The target is the tail terminator protein, with this sequence: MSARHFIYGSMVEDSELLELVGELNPRIFAKKTMTSSKEIHPFIVYKLGNETLEVANEEWEASRQFFQIWVHDYHDSDTGDYETIDKVIERLRKIFYLKNSKEEGVWITNWVETSQDLNDDTLNTLFKYVRFQLIRRAQ

The starting binder is a nanobody, numbered sequentially along its chain: QVQLQESGGGLVQPGGSLRLSCAASGSLEGIIQYGWYRQAPGKQRELVAAIRSSGRTAYADSVKGRFTISRDNAKNTVYLQMNSLKPEDTAVYYCTAYDYEIDSYYWGQGTQVTVSS

Computed backbone of the complex, before any changes:
């Protein structure tokens, strides 16, 4: 099982997150999409960073990998705010609060940072991101 | 490559039942979700049911309580049990599989369901 499976799986198994991003067809993407303008909001994009060695000995290895989650919401120039984005980010922080998984070999996740308020003029969205790290057993 | 083959469609009277099957083959390790879409003539495709690798299911409001999605992992087959069928359920039904590693859907060829007197 991969770190990507763990990250995506953790999000789509959380009913409170799905109330915000869709139950039937969750708006959680591994790649940026240009088709999610004003009708499909809020939406999430996530990306894994480099996997690097954390610790190794003769019996086992563990790696560290950062992952970052962007939360976008539609921006109407006069009425947009970050309230929904902040709710999504708060839920993501709970999902990945010291999370582990025996199946994926994930020992722990940690919150690293949450961004300031940002906007994307190409997508016509407001957004923020949250960054986590995970430590898992490499085989 | 993932291939999906639907079967079980047909003509049925209102109030009747059908069970659709979708056999999946190929490289399935990236598949985290299976689903059923439908498309009626002149309408856009709509997702009506999904089942995740965990077994968690979700349904469109229009089919809740009437349709049940399930799977048999040993056979790599996904089912859609459709009960209390209405003329509005008439459509081509497509099986789909979502691969989280490439962020993309695979589609079957579709099977026709017609609900008519």
């Amino acid at each position: 099982m991969s770190a990507r499976h763990f990250i995506y799986g953790s999000m789509v198994e959380d009913s409170e997150l799905l109330e915000l991003v869709g139950e039937l067809n969750p708006r959680i993407f591994a790649k940026k999409t240009m088709t999610s303008s004003k009708e499909i909001h809020p939406f999430i994009v996530y990306k894994l960073g480099n996997e690097t060695l954390e610790v190794a000995n003769e019996e086992w290895e563990a790696s560290r990998q950062f992952f970052q989650i962007w939360v976008h919401d539609y921006h109407d120039s006069d009425t947009g705010d970050y309230e929904t984005i902040d709710k999504v980010i708060e839920r993501l922080r709970k999902i990945f609060y010291l999370k582990n998984s025996k199946e994926e070999g994930v020992w722990i996740t940690n919150w690293v940072e949450t961004s300031q308020d940002l906007n994307d003029d190409t997508l016509n969205t407001l957004f923020k991101y949250v960054r986590f790290q995970l430590i898992r057993r490499a085989q | 490559q993932v291939q999906l083959q639907e079967s079980g469609g047909g003509l049925v009277q209102p109030g009747g039942s059908l069970r659709l099957s979708c056999a999946a083959s190929g490289s399935l390790e990236g598949i985290i979700q299976y689903g059923w879409y439908r498309q009626a003539p002149g309408k856009q495709r709509e997702l009506v049911a999904a089942i995740r690798s965990s077994g968690r299911t979700a349904y469109a409001d229009s089919v809740k309580g009437r349709f049940t999605i399930s799977r048999d992992n040993a056979k790599n087959t996904v089912y859609l049990q459709m009960n209390s069928l209405k003329p509005e359920d008439t459509a081509v039904y497509y099986c789909t599989a979502y691969d989280y590693e490439i962020d993309s859907y695979y589609w079957g060829q579709g099977t026709q369901v017609t609900v008519s007197s």

Every structure and binding effect described here is a computer prediction, not a measurement.

How does R52->N rate as a change to the binder? Very harmful, the prediction says. In the starting design, R52 in the binder's CDR2 loop lies against the target's V12 and hydrogen bonds to the backbone of its E23. With asparagine there, the nanobody cannot be placed reliably on the target, so there are no new contacts to compare. Asparagine is polar but much shorter than arginine, and it probably cannot span the same distance. The starting design remains the running best.

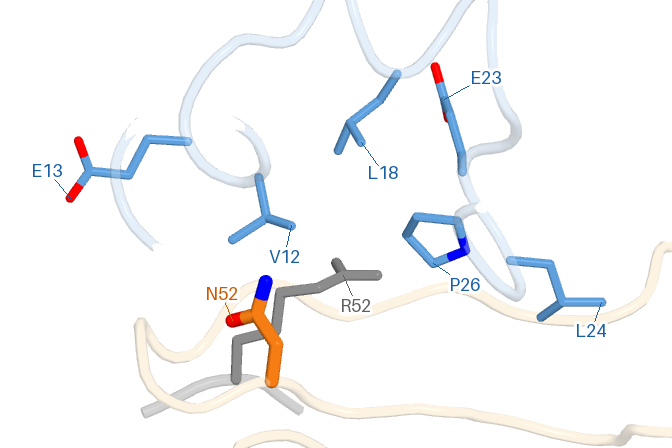
The R52->N swap, with the old side chain in gray, the new one in orange, and target residues including V12, E23 and L24 in blue. Dashes in these pictures mark polar contacts in a single prediction; the text goes by what most predictions agree on, which may be fewer bonds.

Tighter or looser binding after Y59->A? Neither, really: predicted binding is about the same, and the swap is left behind. The binder's Y59, in CDR2, only grazes the target's L24, and alanine does likewise. Removing a whole aromatic ring at so little cost suggests that the ring contributes little to the interface.

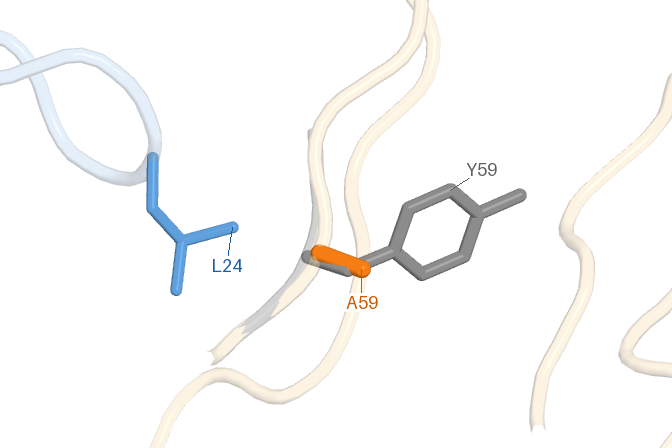
The Y59->A swap beside the target's L24.

Is R52->Q likely to harm binding? Yes, this mutant is predicted to bind worse than the running best. Glutamine is longer than asparagine, but again no trustworthy arrangement of the complex emerges. Both neutral amides fall short of arginine, which suggests that its reach toward the target's V12 and E23, its positive charge, or both matter here. The binder keeps R52.

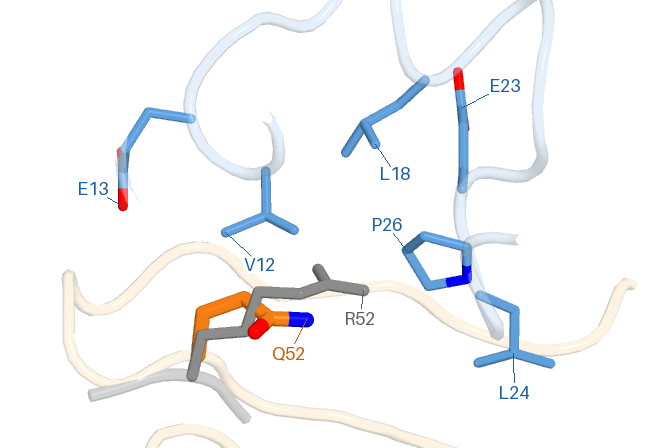
The R52->Q swap, with target residues including V12, E23 and P26.

Does the Y100->F mutant enhance binding to the target? No, computed binding is essentially unaltered. The binder's Y100, in CDR3, hydrogen bonds to the target's S2 and rests against its R4 and H5. Phenylalanine lacks the hydroxyl and loses that bond, but it keeps the other contacts and also meets the target's Y8 and Y46. The added packing may offset the loss, or the bond may be worth little to begin with. Tyrosine stays.

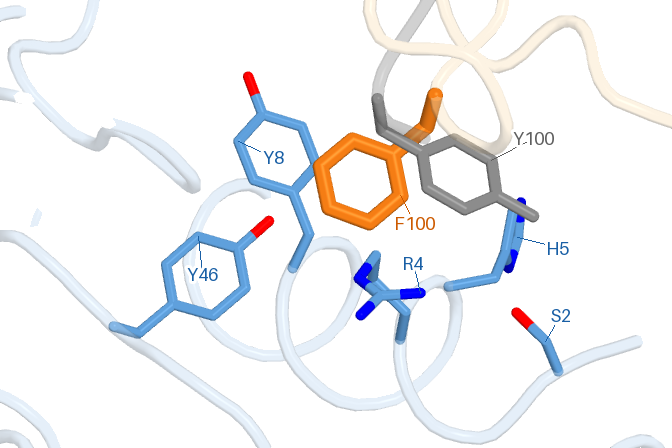
The Y100->F swap among the target's S2, R4, H5, Y8 and Y46.

What's the call on I32->F: keep, cut, or indifferent? Keep; predicted binding improves by a large margin. The binder's I32, in CDR1, sits against H5 and Y8 on a target helix. Phenylalanine holds on to both and extends to G9 and V12, farther along the same face. Glycine has no side chain, so it leaves a shallow hollow on a helix, and a flat ring plausibly covers that hollow better than isoleucine can.

Other binder residues adjust too. R52 trades the target's V12 for L18, S54 adds a backbone hydrogen bond to the target's E13, and Y100 reaches the target's Y8. This mutant becomes the running best.

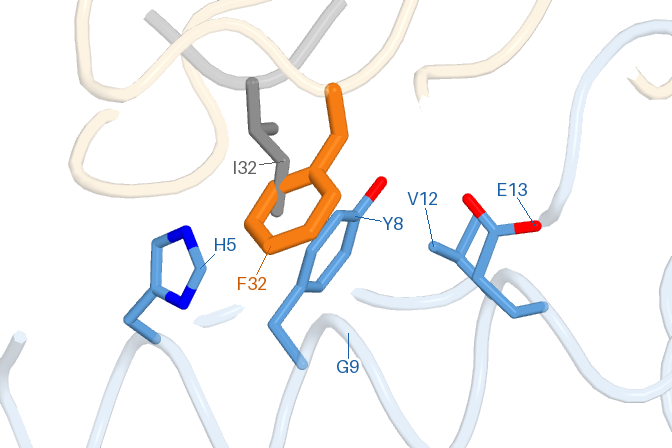
The I32->F swap, with the target's H5, Y8, G9, V12 and E13.

How should we rate Y100->V, now that F32 is in place? Neutral, most likely, going by the prediction. Valine keeps tyrosine's contacts with the target's H5 and Y8 but no longer reaches R4. Elsewhere, the binder's R56 and E101 gain hydrogen bonds to the target's S15 and S2, respectively. Against that, R52 leaves the target's L18, D103 leaves its F29, and S54 loses the backbone bond to its E13. Since both phenylalanine and valine are tolerated, position 100 seems to get by on modest hydrophobic contact. The running best is unchanged.

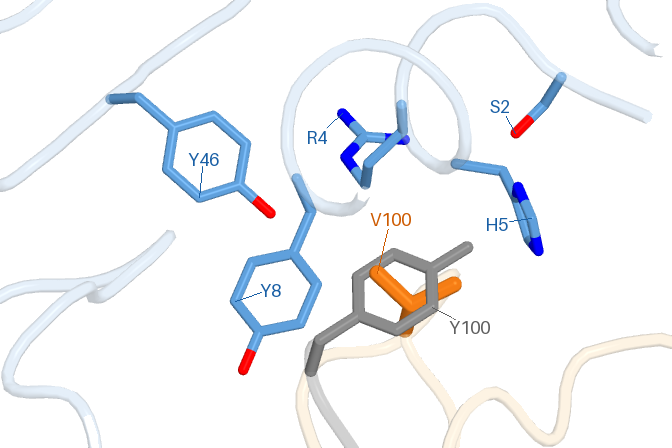
The Y100->V swap, with target residues including R4, H5 and Y8.

Does T57->A make binding tighter or looser? Tighter, in the prediction. Neither threonine nor alanine at this CDR2 position makes a lasting contact with the target, so direct contacts don't explain the gain. Nearby, the binder's S53 picks up a backbone hydrogen bond to the target's E13, while R52 gives up one to the backbone of the target's L24. The smaller side chain may let the loop settle differently. A57 joins F32 in the running best.

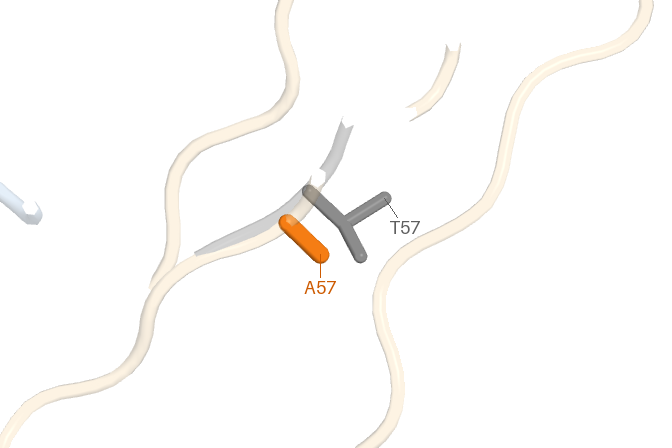
The T57->A swap, with no target residue close enough to be drawn.

Is D103->E likely to hurt binding? No, it is expected to be neutral. The binder's D103, in CDR3, lies against F29 and A30 in a target loop and hydrogen bonds to the backbone of A30 and K31. Glutamate preserves the packing and the bond to A30 but loses the one to K31, and the binder's Y98 slips off the target's Y8. A carboxylate on a slightly longer arm apparently does much the same job. With nothing gained, aspartate stays.

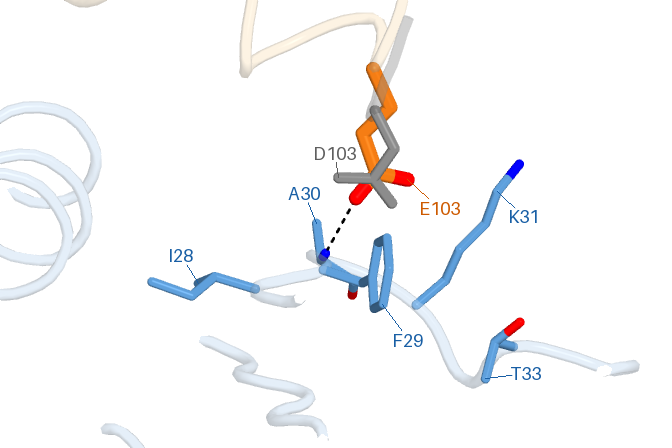
The D103->E swap, with target residues including F29, A30 and K31.

Does the D103->M mutant strengthen binding? No, it sharply reduces predicted binding. Methionine touches the target's A30 and Y46, but aspartate's hydrogen bonds to the target backbone are gone, as is its contact with F29. The binder also loses the S53 backbone bond to the target's E13 and the Y100 contact with its Y8. Set beside the tolerated glutamate, this suggests that the target loop favors a strong hydrogen bond acceptor, for which a greasy side chain is a poor substitute. The swap is dropped.

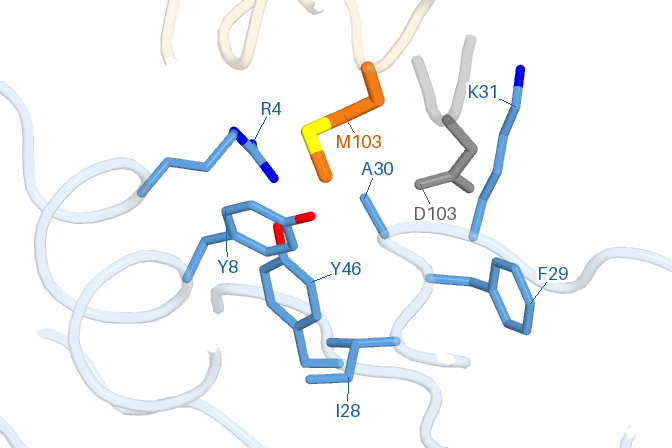
The D103->M swap, with target residues including F29, A30, K31 and Y46.

Keep, cut, or indifferent on A50->I? Cut; modelled binding gets much worse. The binder's A50, in CDR2, only brushes the target's L24, whereas isoleucine makes full contact with it. That looks attractive in isolation, but the binder's S53 loses its backbone bond to the target's E13, D103 comes off the target's F29, and Y105 loses its hydrogen bond to the target's N25. Losses spread this widely suggest that the bulkier, branched side chain acts as a wedge between the proteins.

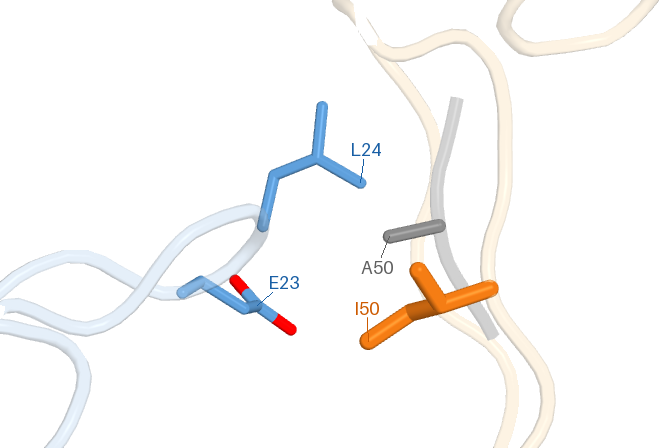
The A50->I swap beside the target's E23 and L24.

How does F32->W rate for binding? Harmful, most likely, as it is predicted to fall behind the running best. Tryptophan covers the same target residues as phenylalanine, namely H5, Y8, G9 and V12, and reaches E13 as well. Meanwhile the binder's S53 loses its backbone bond to that same E13, so the larger ring may be crowding the place where CDR2 docks. Of the side chains tried at position 32, phenylalanine appears to be the best fit in size and shape, and it stays.

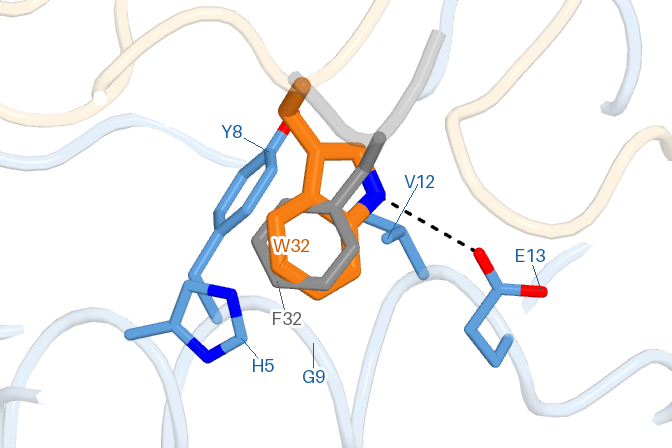
The F32->W swap, with the target's H5, Y8, G9, V12 and E13.

Tighter or looser with R56->Q? Neither, as far as the computation can tell. The binder's R56, in CDR2, forms a salt bridge with the target's E23 in the starting design, but in the running best it simply leans on the target's S15. Glutamine makes only glancing contact with S15 and L18. The binder's S53 and S54 give up hydrogen bonding to the target's E13, though S54 retains its backbone bond. In return, F32 gains contact with E13 and R52 bonds to the backbone of the target's L24. These shifts may roughly cancel, and arginine is retained.

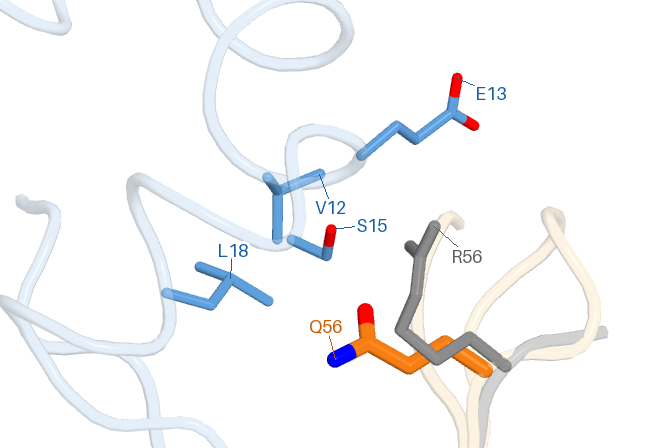
The R56->Q swap, with the target's V12, E13, S15 and L18.

Is S54->M likely to be harmful to binding? Yes, and the predicted loss is large. The binder's S54, in CDR2, hydrogen bonds to the target's E13 through both its backbone and its hydroxyl. Methionine merely rests against E13, and the neighboring S53 loses its backbone bond too. The binder's D103 also stops packing against the target's A30, although R52 gains a bond to the backbone of the target's L24. The likely problem is that a charged carboxylate loses its polar partners and gets a nonpolar neighbor in their place. Serine stays.

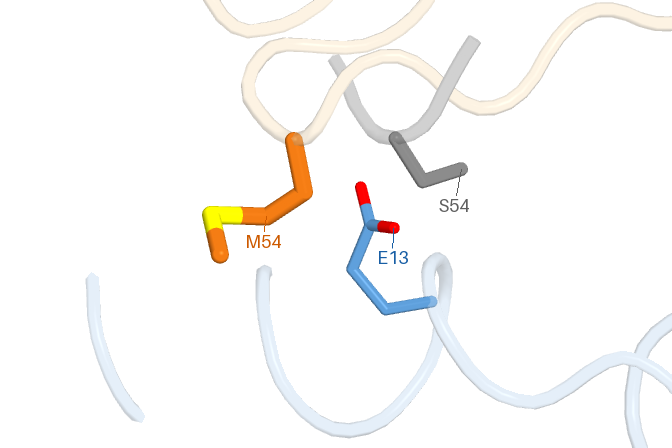
The S54->M swap beside the target's E13.

Does the Y105->D mutant improve binding to the target? No, predicted binding hardly moves. The binder's Y105, in CDR3, hydrogen bonds to the target's N25, while the much shorter aspartate finds no consistent partner. That bond seems dispensable, perhaps because water can satisfy N25 about as well. The swap is not carried forward.

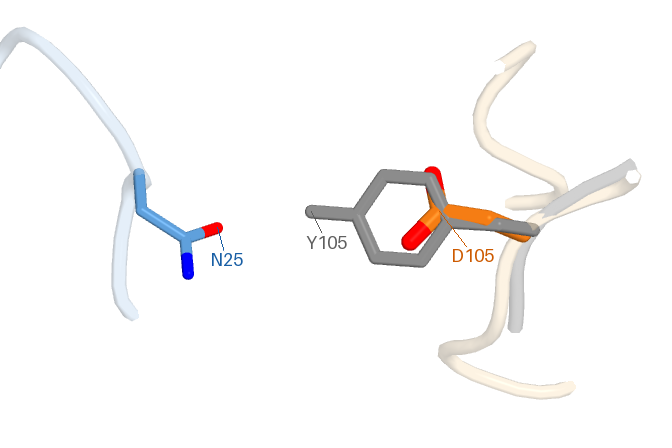
The Y105->D swap beside the target's N25.

What's the verdict on S53->R: keep, cut, or indifferent? Keep; computed binding improves. The binder's S53, in CDR2, bonds to the target's E13 through its backbone, which leaves the side chain free for other work. Arginine preserves that bond and adds a salt bridge with E103, in a loop of the target. Its length and positive charge probably account for the gain, since it reaches an acidic partner without costing any existing contact. The running best now carries I32->F/S53->R/T57->A.

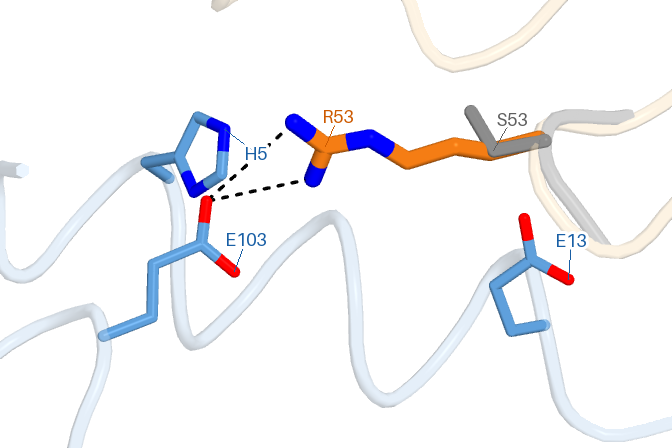
The S53->R swap, with the target's H5, E13 and E103.

How does E101->L rate as a modification? Harmful, according to the prediction. The binder's E101, in CDR3, only skims the target's R4, A30 and K31, and leucine stays just as loosely near R4 and K31. The clearer changes are elsewhere: the binder's E29 loses its contact with the target's M1 and its backbone bond to H5, and R53 loses its backbone bond to the target's E13. A negative charge near the target's positive R4 and K31 may help orient the nanobody, though the local contacts alone don't explain the result. Glutamate stays.

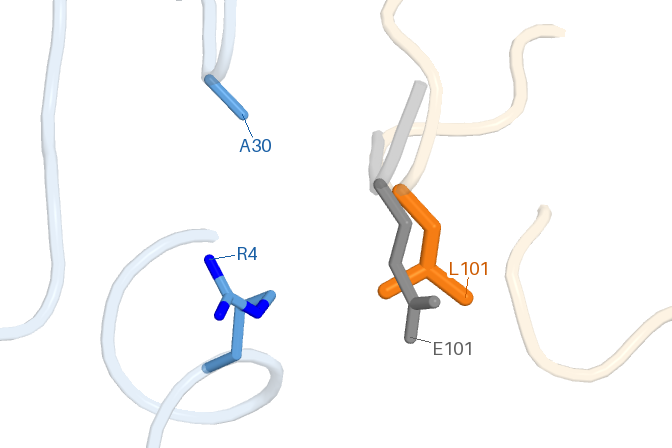
The E101->L swap, with the target's R4 and A30.

Is binding tighter or looser after G30->N? Much looser, by prediction. The binder's G30, in CDR1, makes faint contact with the target's H5, and asparagine makes no stable contact at all. Next door, E29 again lets go of the target's M1 and H5, and R53 loses its backbone bond to the target's E13. Glycine allows backbone shapes and close approaches that other residues find difficult, so replacing it may distort CDR1. The swap is discarded.

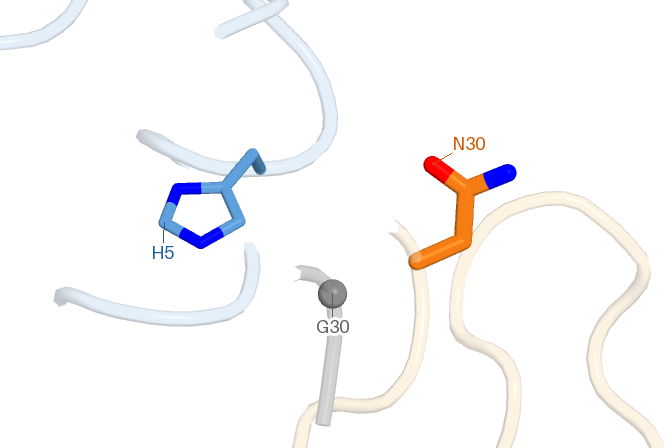
The G30->N swap beside the target's H5.

The best design overall is I32->F/S53->R/T57->A, which is predicted to bind far better than the starting nanobody and has a confidently modelled interface. Its sequence is: QVQLQESGGGLVQPGGSLRLSCAASGSLEGIFQYGWYRQAPGKQRELVAAIRRSGRAAYADSVKGRFTISRDNAKNTVYLQMNSLKPEDTAVYYCTAYDYEIDSYYWGQGTQVTVSS

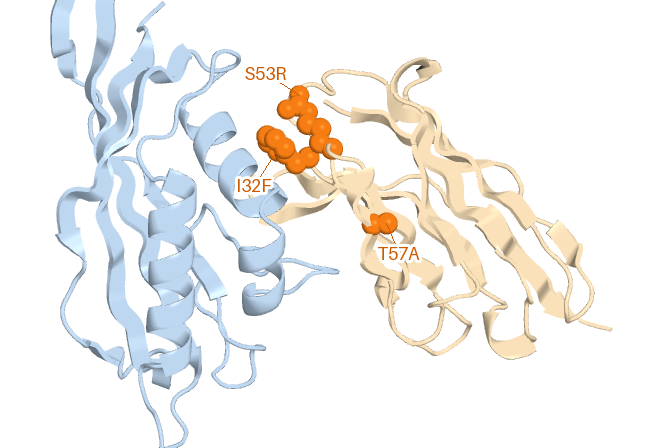
The whole final complex, with the target in pale blue, the binder in pale orange, and the side chains changed by I32->F/S53->R/T57->A as orange spheres.

So what does this target want from a binder? The predictions favor a medium-sized aromatic ring over the target's helical patch of H5, Y8, G9 and V12, supplied by the binder's F32, with Y98 and Y100 packing alongside. Around the target's acidic residues they favor polar partners from CDR2: a long arginine at 52 to reach the backbone of E23, another at 53 to pair with E103, and a small hydrogen-bonding serine at 54 for E13. Alanine is preferred to threonine at binder position 57, apparently for indirect reasons. At binder position 103, either aspartate or glutamate suits the target backbone around A30.

The predictions leave some freedom at binder positions 56, 59, 100 and 105, at least for the swaps tried. They argue against replacing the binder's R52 with a shorter amide, putting hydrophobic side chains at 54, 101 or 103, and adding bulk at G30, A50 or F32. A bigger side chain can touch more of the target and still lower predicted binding, so it pays to check what the rest of the interface gives up.